Reading a nanobody interface on a bacterial DUF433 protein

The target is a bacterial DUF433 domain-containing protein: MTAELVDAIPLSRDAHGVYRIGGNRVTLDLVVRAFNRGATPEEIAQDFPSLQLPDIYQVIGYYLKHGTELAEYFDRRNREEQQMLEAHREEWSPRGLRERLLARRPNR

The starting binder is a nanobody: QVQLVESGGGSVQAGGSLRLSCAASGTLKIINILGWFRQAPGKEREGVAALSLWSGSTYYADSVKGRFTVSLDNAKNTVYLQMNSLKPEDTALYYCAALIGDASDPFDPGDYDYWGQGTQVTVSA

Modelled complex:
């Protein structure tokens, strides 16, 4: 079904359902969030040498055309990130830190 | 790319205050988290405070919670660590760091992509 002259969007999904650009570790989330904060594709490419500039433009173009379709993906990604970050709050609390310190203290 | 320069370290007596600054050259637009870490002699580097630029959330290690405050000045591309009620155990080399990618633990130094050179904080008894 691919028309001639049509390139595939350079996104691949990893084992956890995370879209990454050009098969490298840089995520769709990073590029889109940087773009929405005013970064140009050229600025993004300078900060991430593993990314190819045409791939960045294609991904941003896809985002601009299909943002509504990607909204659930970004909402899920945001929830997953917040869940990971919140899971560590008990390790940072007085109770969690105290428990770790008591487990390490010999003869107390 | 991103360069981070810490300043504001020094010597202070217990109970005193210091404010550390971390000036970022380049853009904050690609940064997810700005974090503060510290390392005392003979100890592992540990997370102290972090600020998510994506969500605005702040994170603190239990040992500093209520005493330290992280904040951002967008106009100056500068993150601050206000350290109050300092204790001798806060003595360490303090680093500013930037996390570009996905975050799962704001205090895992292995997740951070850019690091400053560090600024020394010494707290006398």
């Amino acid at each position: 079904m691919t028309a001639e002259l049509v390139d595939a969007i350079p996104l691949s999904r990893d084992a956890h359902g995370v879209y990454r650009i050009g098969g490298n570790r840089v995520t769709l989330d990073l590029v889109v969030r940087a773009f929405n904060r005013g970064a140009t594709p050229e600025e993004i490419a300078q900060d991430f040498p593993s990314l190819q500039l045409p791939d960045i433009y294609q991904v941003i173009g896809y985002y601009l055309k299909h943002g509504t379709e990607l909204a659930e993906y970004f909402d899920r990604r945001n929830r997953e990130e917040q869940q990971m970050l919140e899971a560590h709050r008990e390790e940072w609390s007085p109770r969690g830190l105290r428990e770790r310190l008591l487990a390490r203290r010999p003869n107390r | 790319q991103v360069q981070l320069v810490e300043s504001g370290g020094g010597s202070v007596q217990a109970g005193g205050s210091l404010r550390l600054s971390c000036a970022a050259s380049g853009t904050l637009k690609i940064i997810n988290i700005l974090g503060w870490f510290r390392q005392a002699p003979g100890k592992e580097r540990e997370g102290v405070a972090a600020l998510s630029l994506w969500s605005g959330s702040t994170y603190y290690a239990d040992s500093v919670k209520g005493r330290f405050t992280v904040s951002l000045d967008n106009a100056k591309n500068t993150v601050y660590l206000q350290m109050n009620s300092l204790k001798p155990e806060d003595t360490a080399l303090y680093y500013c760091a930037a996390l570009i990618g996905d975050a799962s633990d704001p205090f895992d130094p292995g997740d951070y992509d850019y690091w400053g050179q560090g600024t020394q904080v010494t707290v006398s008894a």

The site is largely helical, with hydrophobic target residues such as L30, F48 and L85 among charged ones such as R33, R37, D47, R77 and E81. The nanobody meets it mainly through its loops CDR1, CDR2 and CDR3. Numbering runs sequentially along each chain and follows no antibody scheme. All structures and outcomes here are computed, not measured, and real binding may differ. Each trial changes the reference, the best binder so far.

1. Binder P106, in CDR3, rests against target L85 and W92. How would you describe the impact of P to E at position 106? Negative, the prediction says. No reliable pose emerges, perhaps because a charged carboxylate suits these hydrophobic neighbours poorly.

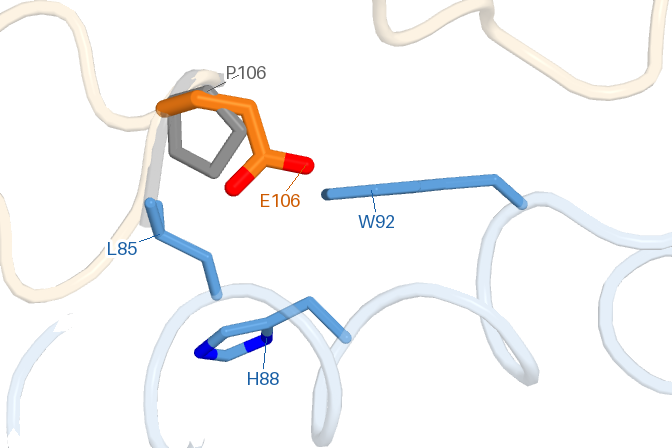
P to E at position 106, overlaid on the earlier pose near target L85, H88 and W92, with the old side chain gray, the new one orange and target residues blue. Each close-up shows one of several predicted models, with close polar atoms joined by dashes; only those that persist from model to model count as bonds in the text.

2. In CDR1, the backbone of I31 hydrogen-bonds to target R37, while S55 in CDR2 grazes target Q82. Is I to L at position 31, with S to T at position 55, harmful or helpful? Harmful, as modelled, and the pose becomes uncertain. Both changes are conservative, and the contacts do not explain the loss.

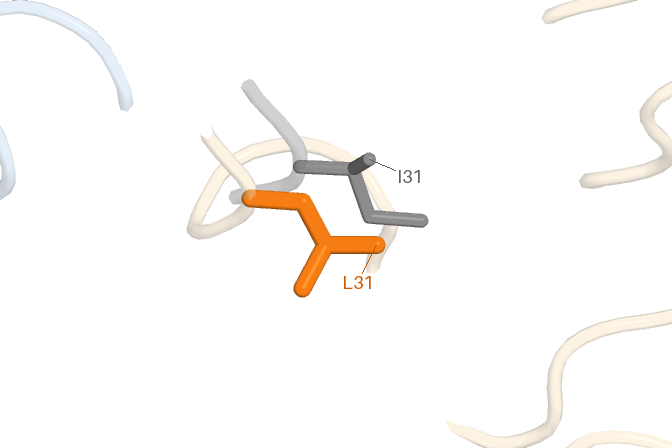
I to L at position 31, with no target residue near enough to draw.

3. Binder I30, in CDR1, lies against target D47 and F48. What would you expect from I to W at position 30? Expect weaker binding, probably. The model cannot place this variant confidently, which suggests that an indole is too bulky here.

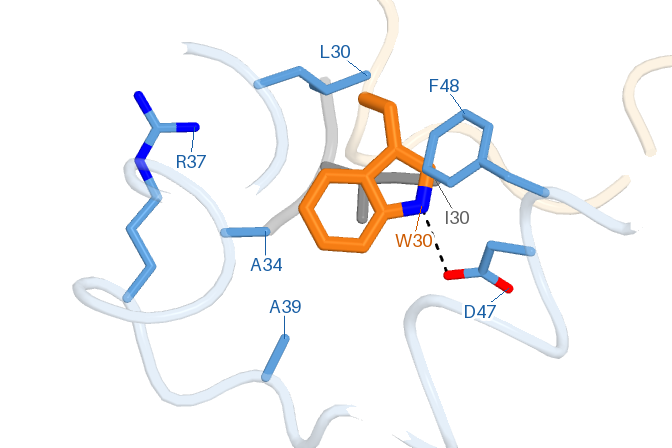
I to W at position 30, with target L30, A34, R37, A39, D47 and F48.

4. CDR1's K29 lies along target R37, G38 and A39, hydrogen-bonding to R37 and G38; CDR2's T58 just brushes target R89. With K to V at position 29 and T to K at position 58, is binding less or more avid? Less avid, by prediction, with no dependable pose. Valine lacks lysine's reach, and the added lysine could repel R89, so either may be responsible.

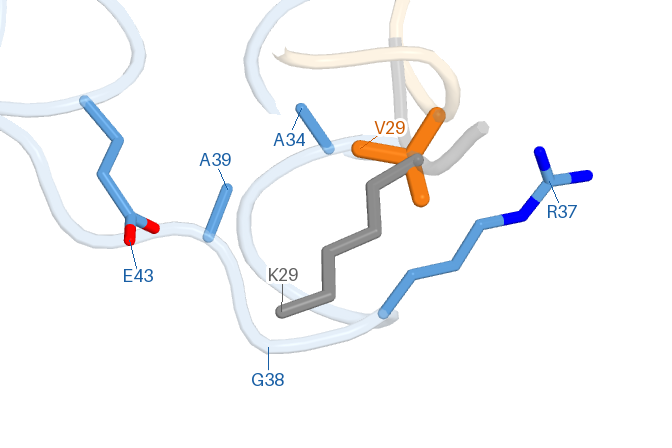
K to V at position 29, with target A34, R37, G38, A39 and E43.

5. In CDR3, I100 contacts target L30 and F48, and P106 contacts target L85 and W92. What is the impact of I to K at position 100 with P to L at position 106? Negligible, most likely, so the reference stays. The pose shifts: K100 keeps F48 and hydrogen-bonds to the backbone of target D47, while L106 keeps L85. Lost contacts with target E81 and M84 may offset the gains.

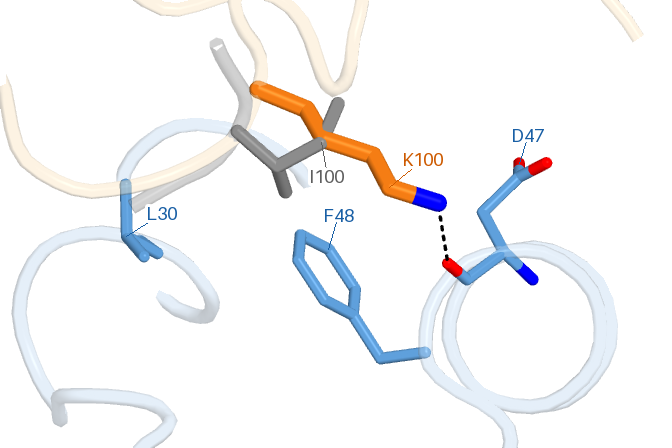
I to K at position 100, with target L30, D47 and F48.

6. Binder I100 still touches target L30 and F48, and nearby D102 forms a salt bridge with target R77 while sitting close to the like-charged target D29. Does I to K at position 100, with D to E at position 102, harm or help? It helps, the model says, and becomes the reference. K100 again meets the D47 backbone and F48. E102 keeps R77 and reaches target R20 and T27. Glutamate's extra length plausibly matters, though neither change is tested alone.

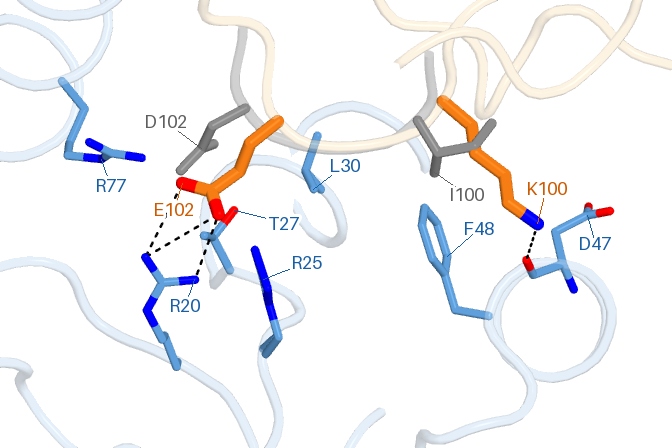
D to E at position 102 and I to K at position 100, with target R20, T27, D47, F48 and R77.

7. CDR3's A103 lightly touches target E81, M84 and L85. What would you expect from A to P at position 103? Binding is expected to weaken. Proline only skims E81 and M84, the pose moves, and binder K29 and I31 lose their backbone hydrogen bonds to target R37. In this setting, a stiffer CDR3 may pull CDR1 out of place.

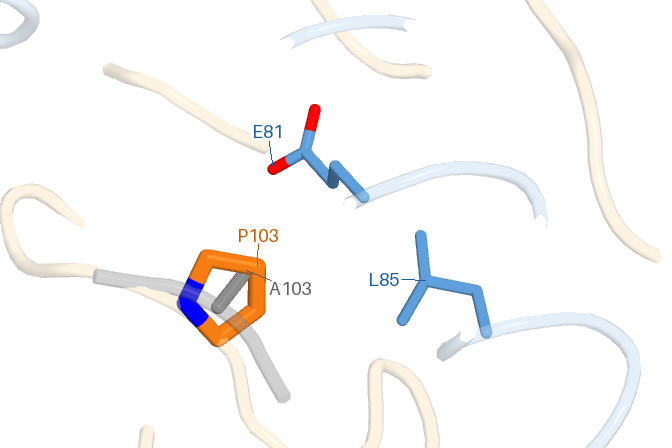
A to P at position 103, with target E81 and L85.

8. Y59 in CDR2 covers target L85, E86 and R89, and D105 in CDR3 leans on target H88. Do Y to Q at position 59 and D to Y at position 105 make binding less or more avid? Less avid, in the prediction. Both new residues contact target W92 instead, and CDR1 loses hydrogen bonds to target R33 and R37. Removing the broad ring at 59 could be the cost, but the changes cannot be separated.

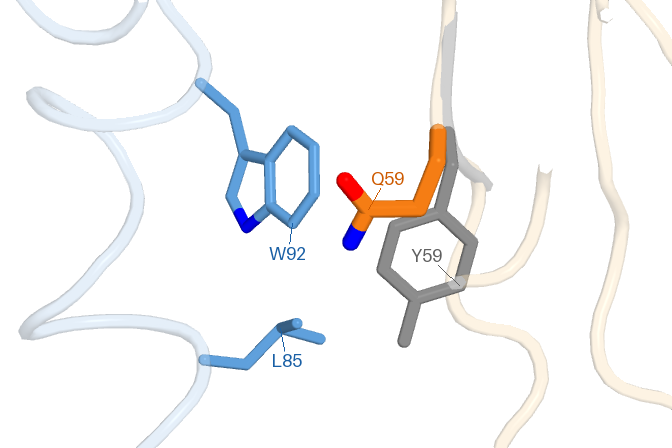
Y to Q at position 59, the old binder overlaid on the new pose, with target L85 and W92.

9. G101, in CDR3, scarcely reaches target L30. How would you describe the impact of G to F at position 101? Positive, most likely, and this is the new reference. The ring settles against target R25, L30 and F48, apparently covering hydrophobic surface that glycine leaves open. Binder E102 also trades its salt bridge to target R20 for a hydrogen bond to target T27.

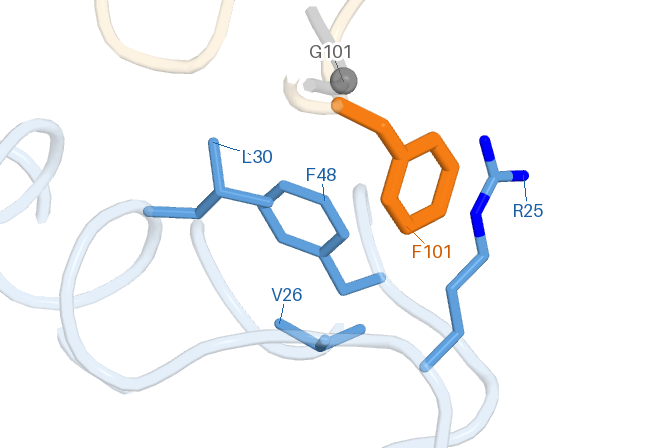
G to F at position 101, with target R25, V26, L30 and F48.

10. Binder K29 holds target R37 to A39, I30 contacts target A34, D47 and F48, S57 hydrogen-bonds to target Q82, and F101 covers target R25, L30 and F48. Are K to E at position 29, I to S at 30, S to G at 57 and F to R at 101 harmful or helpful together? Very harmful, as computed, leaving no trustworthy pose. They reverse a charge and remove hydrophobic packing at once, so no single change can be blamed.

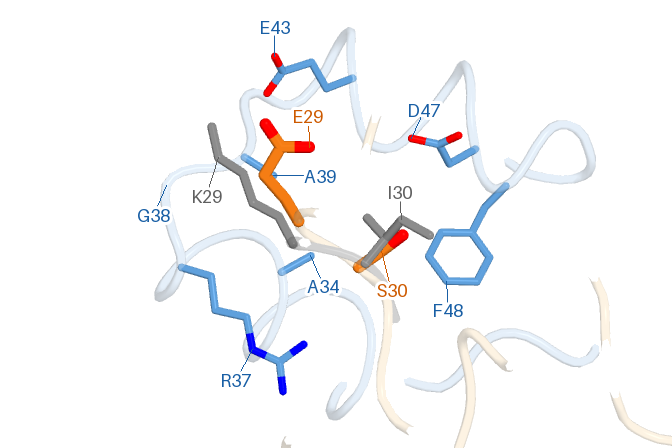
K to E at position 29 and I to S at position 30, overlaid on the earlier pose, with target R37, E43, D47 and F48.

11. CDR3's S104 touches target M84, and its backbone hydrogen-bonds to target H88. What would you expect from S to M at position 104? Expect roughly unchanged binding; the reference stays. Methionine keeps both interactions, so the longer side chain seems to add little.

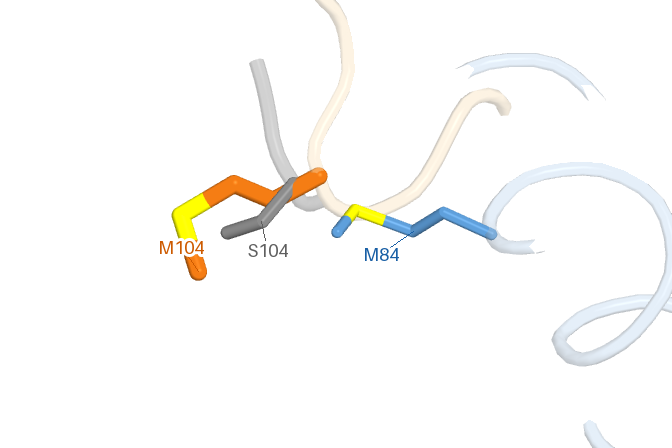
S to M at position 104, with target M84.

12. Binder T27, in CDR1, grazes target D47, and G110 in CDR3 has no lasting target contact. Is binding less or more avid with T to P at position 27 and G to D at position 110? Less avid, the model predicts. Those contacts stay much the same, though framework D62 loses a hydrogen bond to target S93. The contacts give no clear explanation; restricted loop backbones are one possibility.

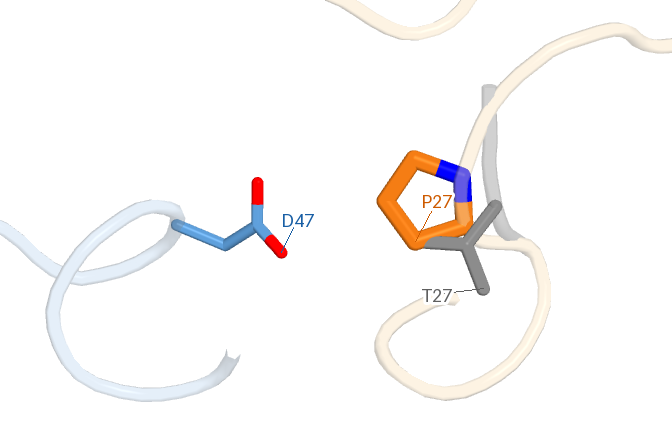
T to P at position 27, with target D47.

13. CDR1's I33 rests on target L85. What is the impact of I to A at position 33? Negative, most likely. Alanine makes no stable contact, and binder N32 and E102 both lose target E81. The larger side chain probably supports its neighbours as well as covering L85.

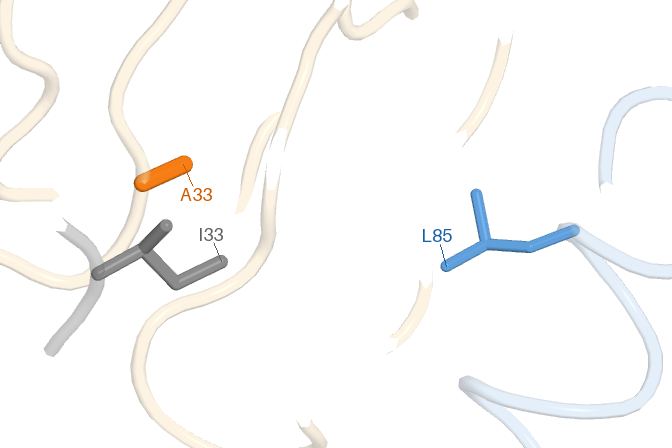
I to A at position 33, with target L85.

14. Binder T58 skims target R89, A103 skims target E81 and L85, S104 meets target M84 and H88, and P106 lies on target L85. Are T to P at position 58, A to P at 103, S to M at 104 and P to L at 106 harmful or helpful together? Helpful, by prediction, and all enter the reference. The P58 backbone hydrogen-bonds to R89, P103 presses against E81 and L85, L106 keeps L85, and M104 makes only glancing contacts. Alone, in earlier references, P103 was unfavorable and M104 neutral, so context appears to matter and no one change earns the credit.

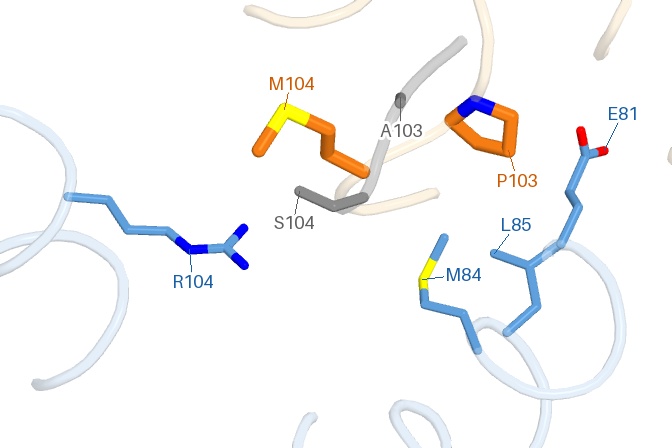
S to M at position 104 and A to P at position 103, with target E81, M84, L85 and R104.

15. Binder K29 lies along target R37 to A39, hydrogen-bonds to the G38 backbone and now forms a salt bridge with target E43. What would you expect from K to Y at position 29? Expect much weaker binding. No convincing pose remains. This lone change suggests that lysine's slender chain, its charged tip or both are important.

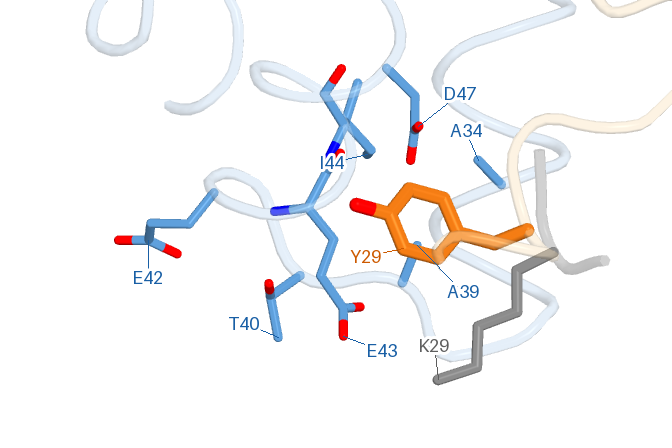
K to Y at position 29, overlaid on the earlier pose, with target A34, A39, E43 and D47.

16. K29 has those same partners, and binder F101 covers target R25, L30 and F48. Do K to W at position 29 and F to Q at position 101 make binding less or more avid? Far less avid, as modelled, and the pose is unresolved. Another aromatic at 29 and the loss of the ring at 101 could each contribute.

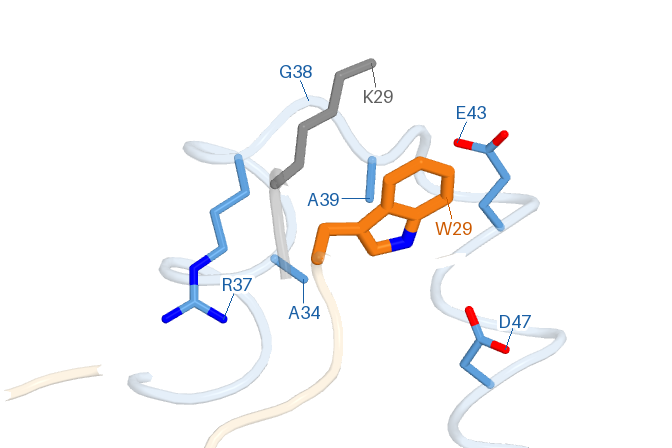
K to W at position 29, with target A34, R37, G38, A39, E43 and D47.

17. The backbone of L28, in CDR1, hydrogen-bonds to target R37. How would you describe the impact of L to Y at position 28? Positive, the prediction says, and it becomes the reference. Tyrosine has no persistent target contact, so the effect is probably indirect. Binder K29 regains its backbone bond to R37 but gives up the E43 salt bridge, binder T27 meets target E43, and binder Y114 hydrogen-bonds to target D47.

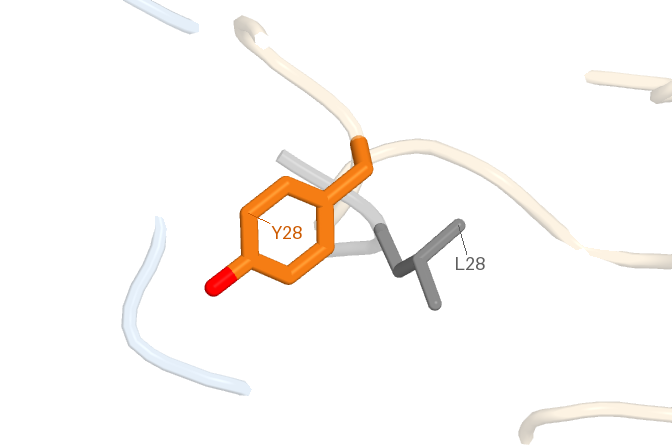
L to Y at position 28, the old binder overlaid on the new pose, with no target residue near enough to draw.

18. CDR1's N32 hydrogen-bonds to target R33, and F101 spans target R25, L30 and F48. Is N to E at position 32, with F to L at position 101, harmful or helpful? Strongly harmful, in the model. E32 forms a salt bridge with R33 and touches L30, but sits near the like-charged target E81, while L101 keeps only F48. Repulsion, thinner packing or both may outweigh the new bridge.

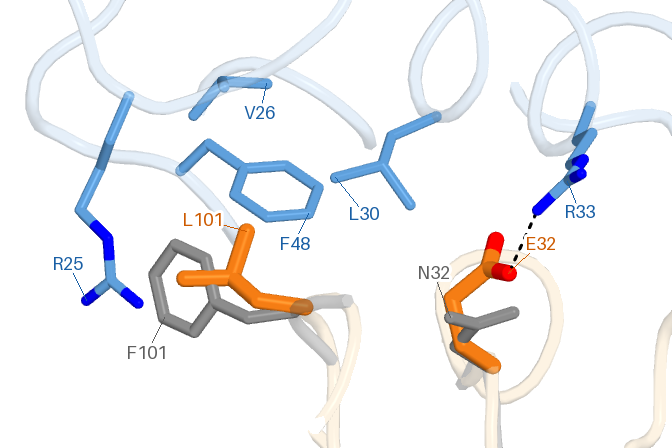
F to L at position 101 and N to E at position 32, the old binder overlaid on the new pose, with target R25, L30, R33 and F48.

19. L99, in CDR3, has no regular contact with the target. What would you expect from L to V at position 99? Expect weaker binding, probably. Valine also stays clear of the target, yet binder F101 loses target L30 and binder P103 loses target E81 and L85. Leucine may brace the loop that presents them.

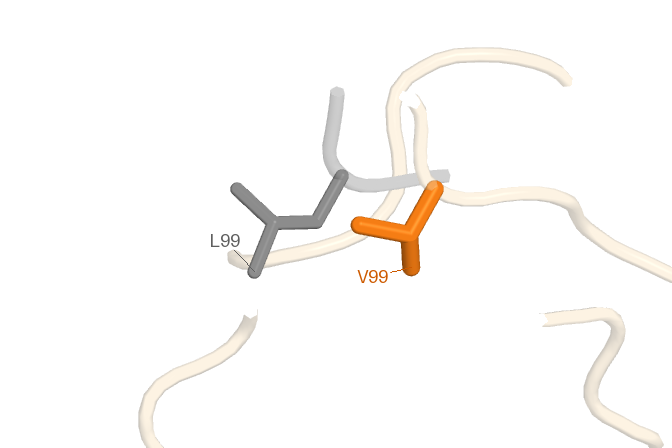
L to V at position 99, with no target residue near enough to draw.

The best design overall comes from trial 17 and carries Y28, P58, K100, F101, E102, P103, M104 and L106. It is predicted to bind far better than the start, with a confidently modelled interface: QVQLVESGGGSVQAGGSLRLSCAASGTYKIINILGWFRQAPGKEREGVAALSLWSGSPYYADSVKGRFTVSLDNAKNTVYLQMNSLKPEDTALYYCAALKFEPMDLFDPGDYDYWGQGTQVTVSA

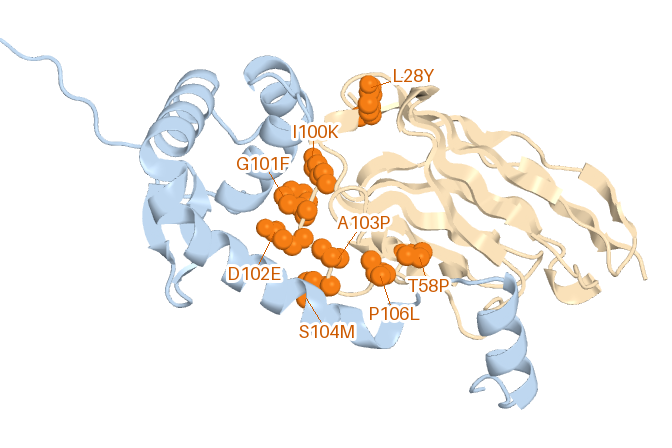
The final complex, with the target pale blue, the binder pale orange and side chains that differ from the start as orange spheres.

What, then, does this target want? In CDR1, the predictions favor lysine at 29 along target R37 to A39, isoleucine at 30 against target F48, and backbone hydrogen bonds from 29 and 31 to target R37. They favor keeping N32 beside target R33, a sizeable hydrophobic residue at 33, and Y59 over target L85 and R89. In CDR3, they favor phenylalanine at 101 over target R25, L30 and F48, flanked by lysine at 100 for the target D47 backbone and glutamate at 102 for target R77. Nonpolar residues at 103 and 106 suit target L85, although proline at 103 gains only alongside other changes. Y28 and L99 appear to matter through loop shape.

The predictions argue against replacing K29, putting tryptophan at 30 or glutamate at 106, and shortening I33 or L99. Less certainly, because the changes came in combination, they also disfavor giving up the ring at 101 or placing an acid at 32 near target E81.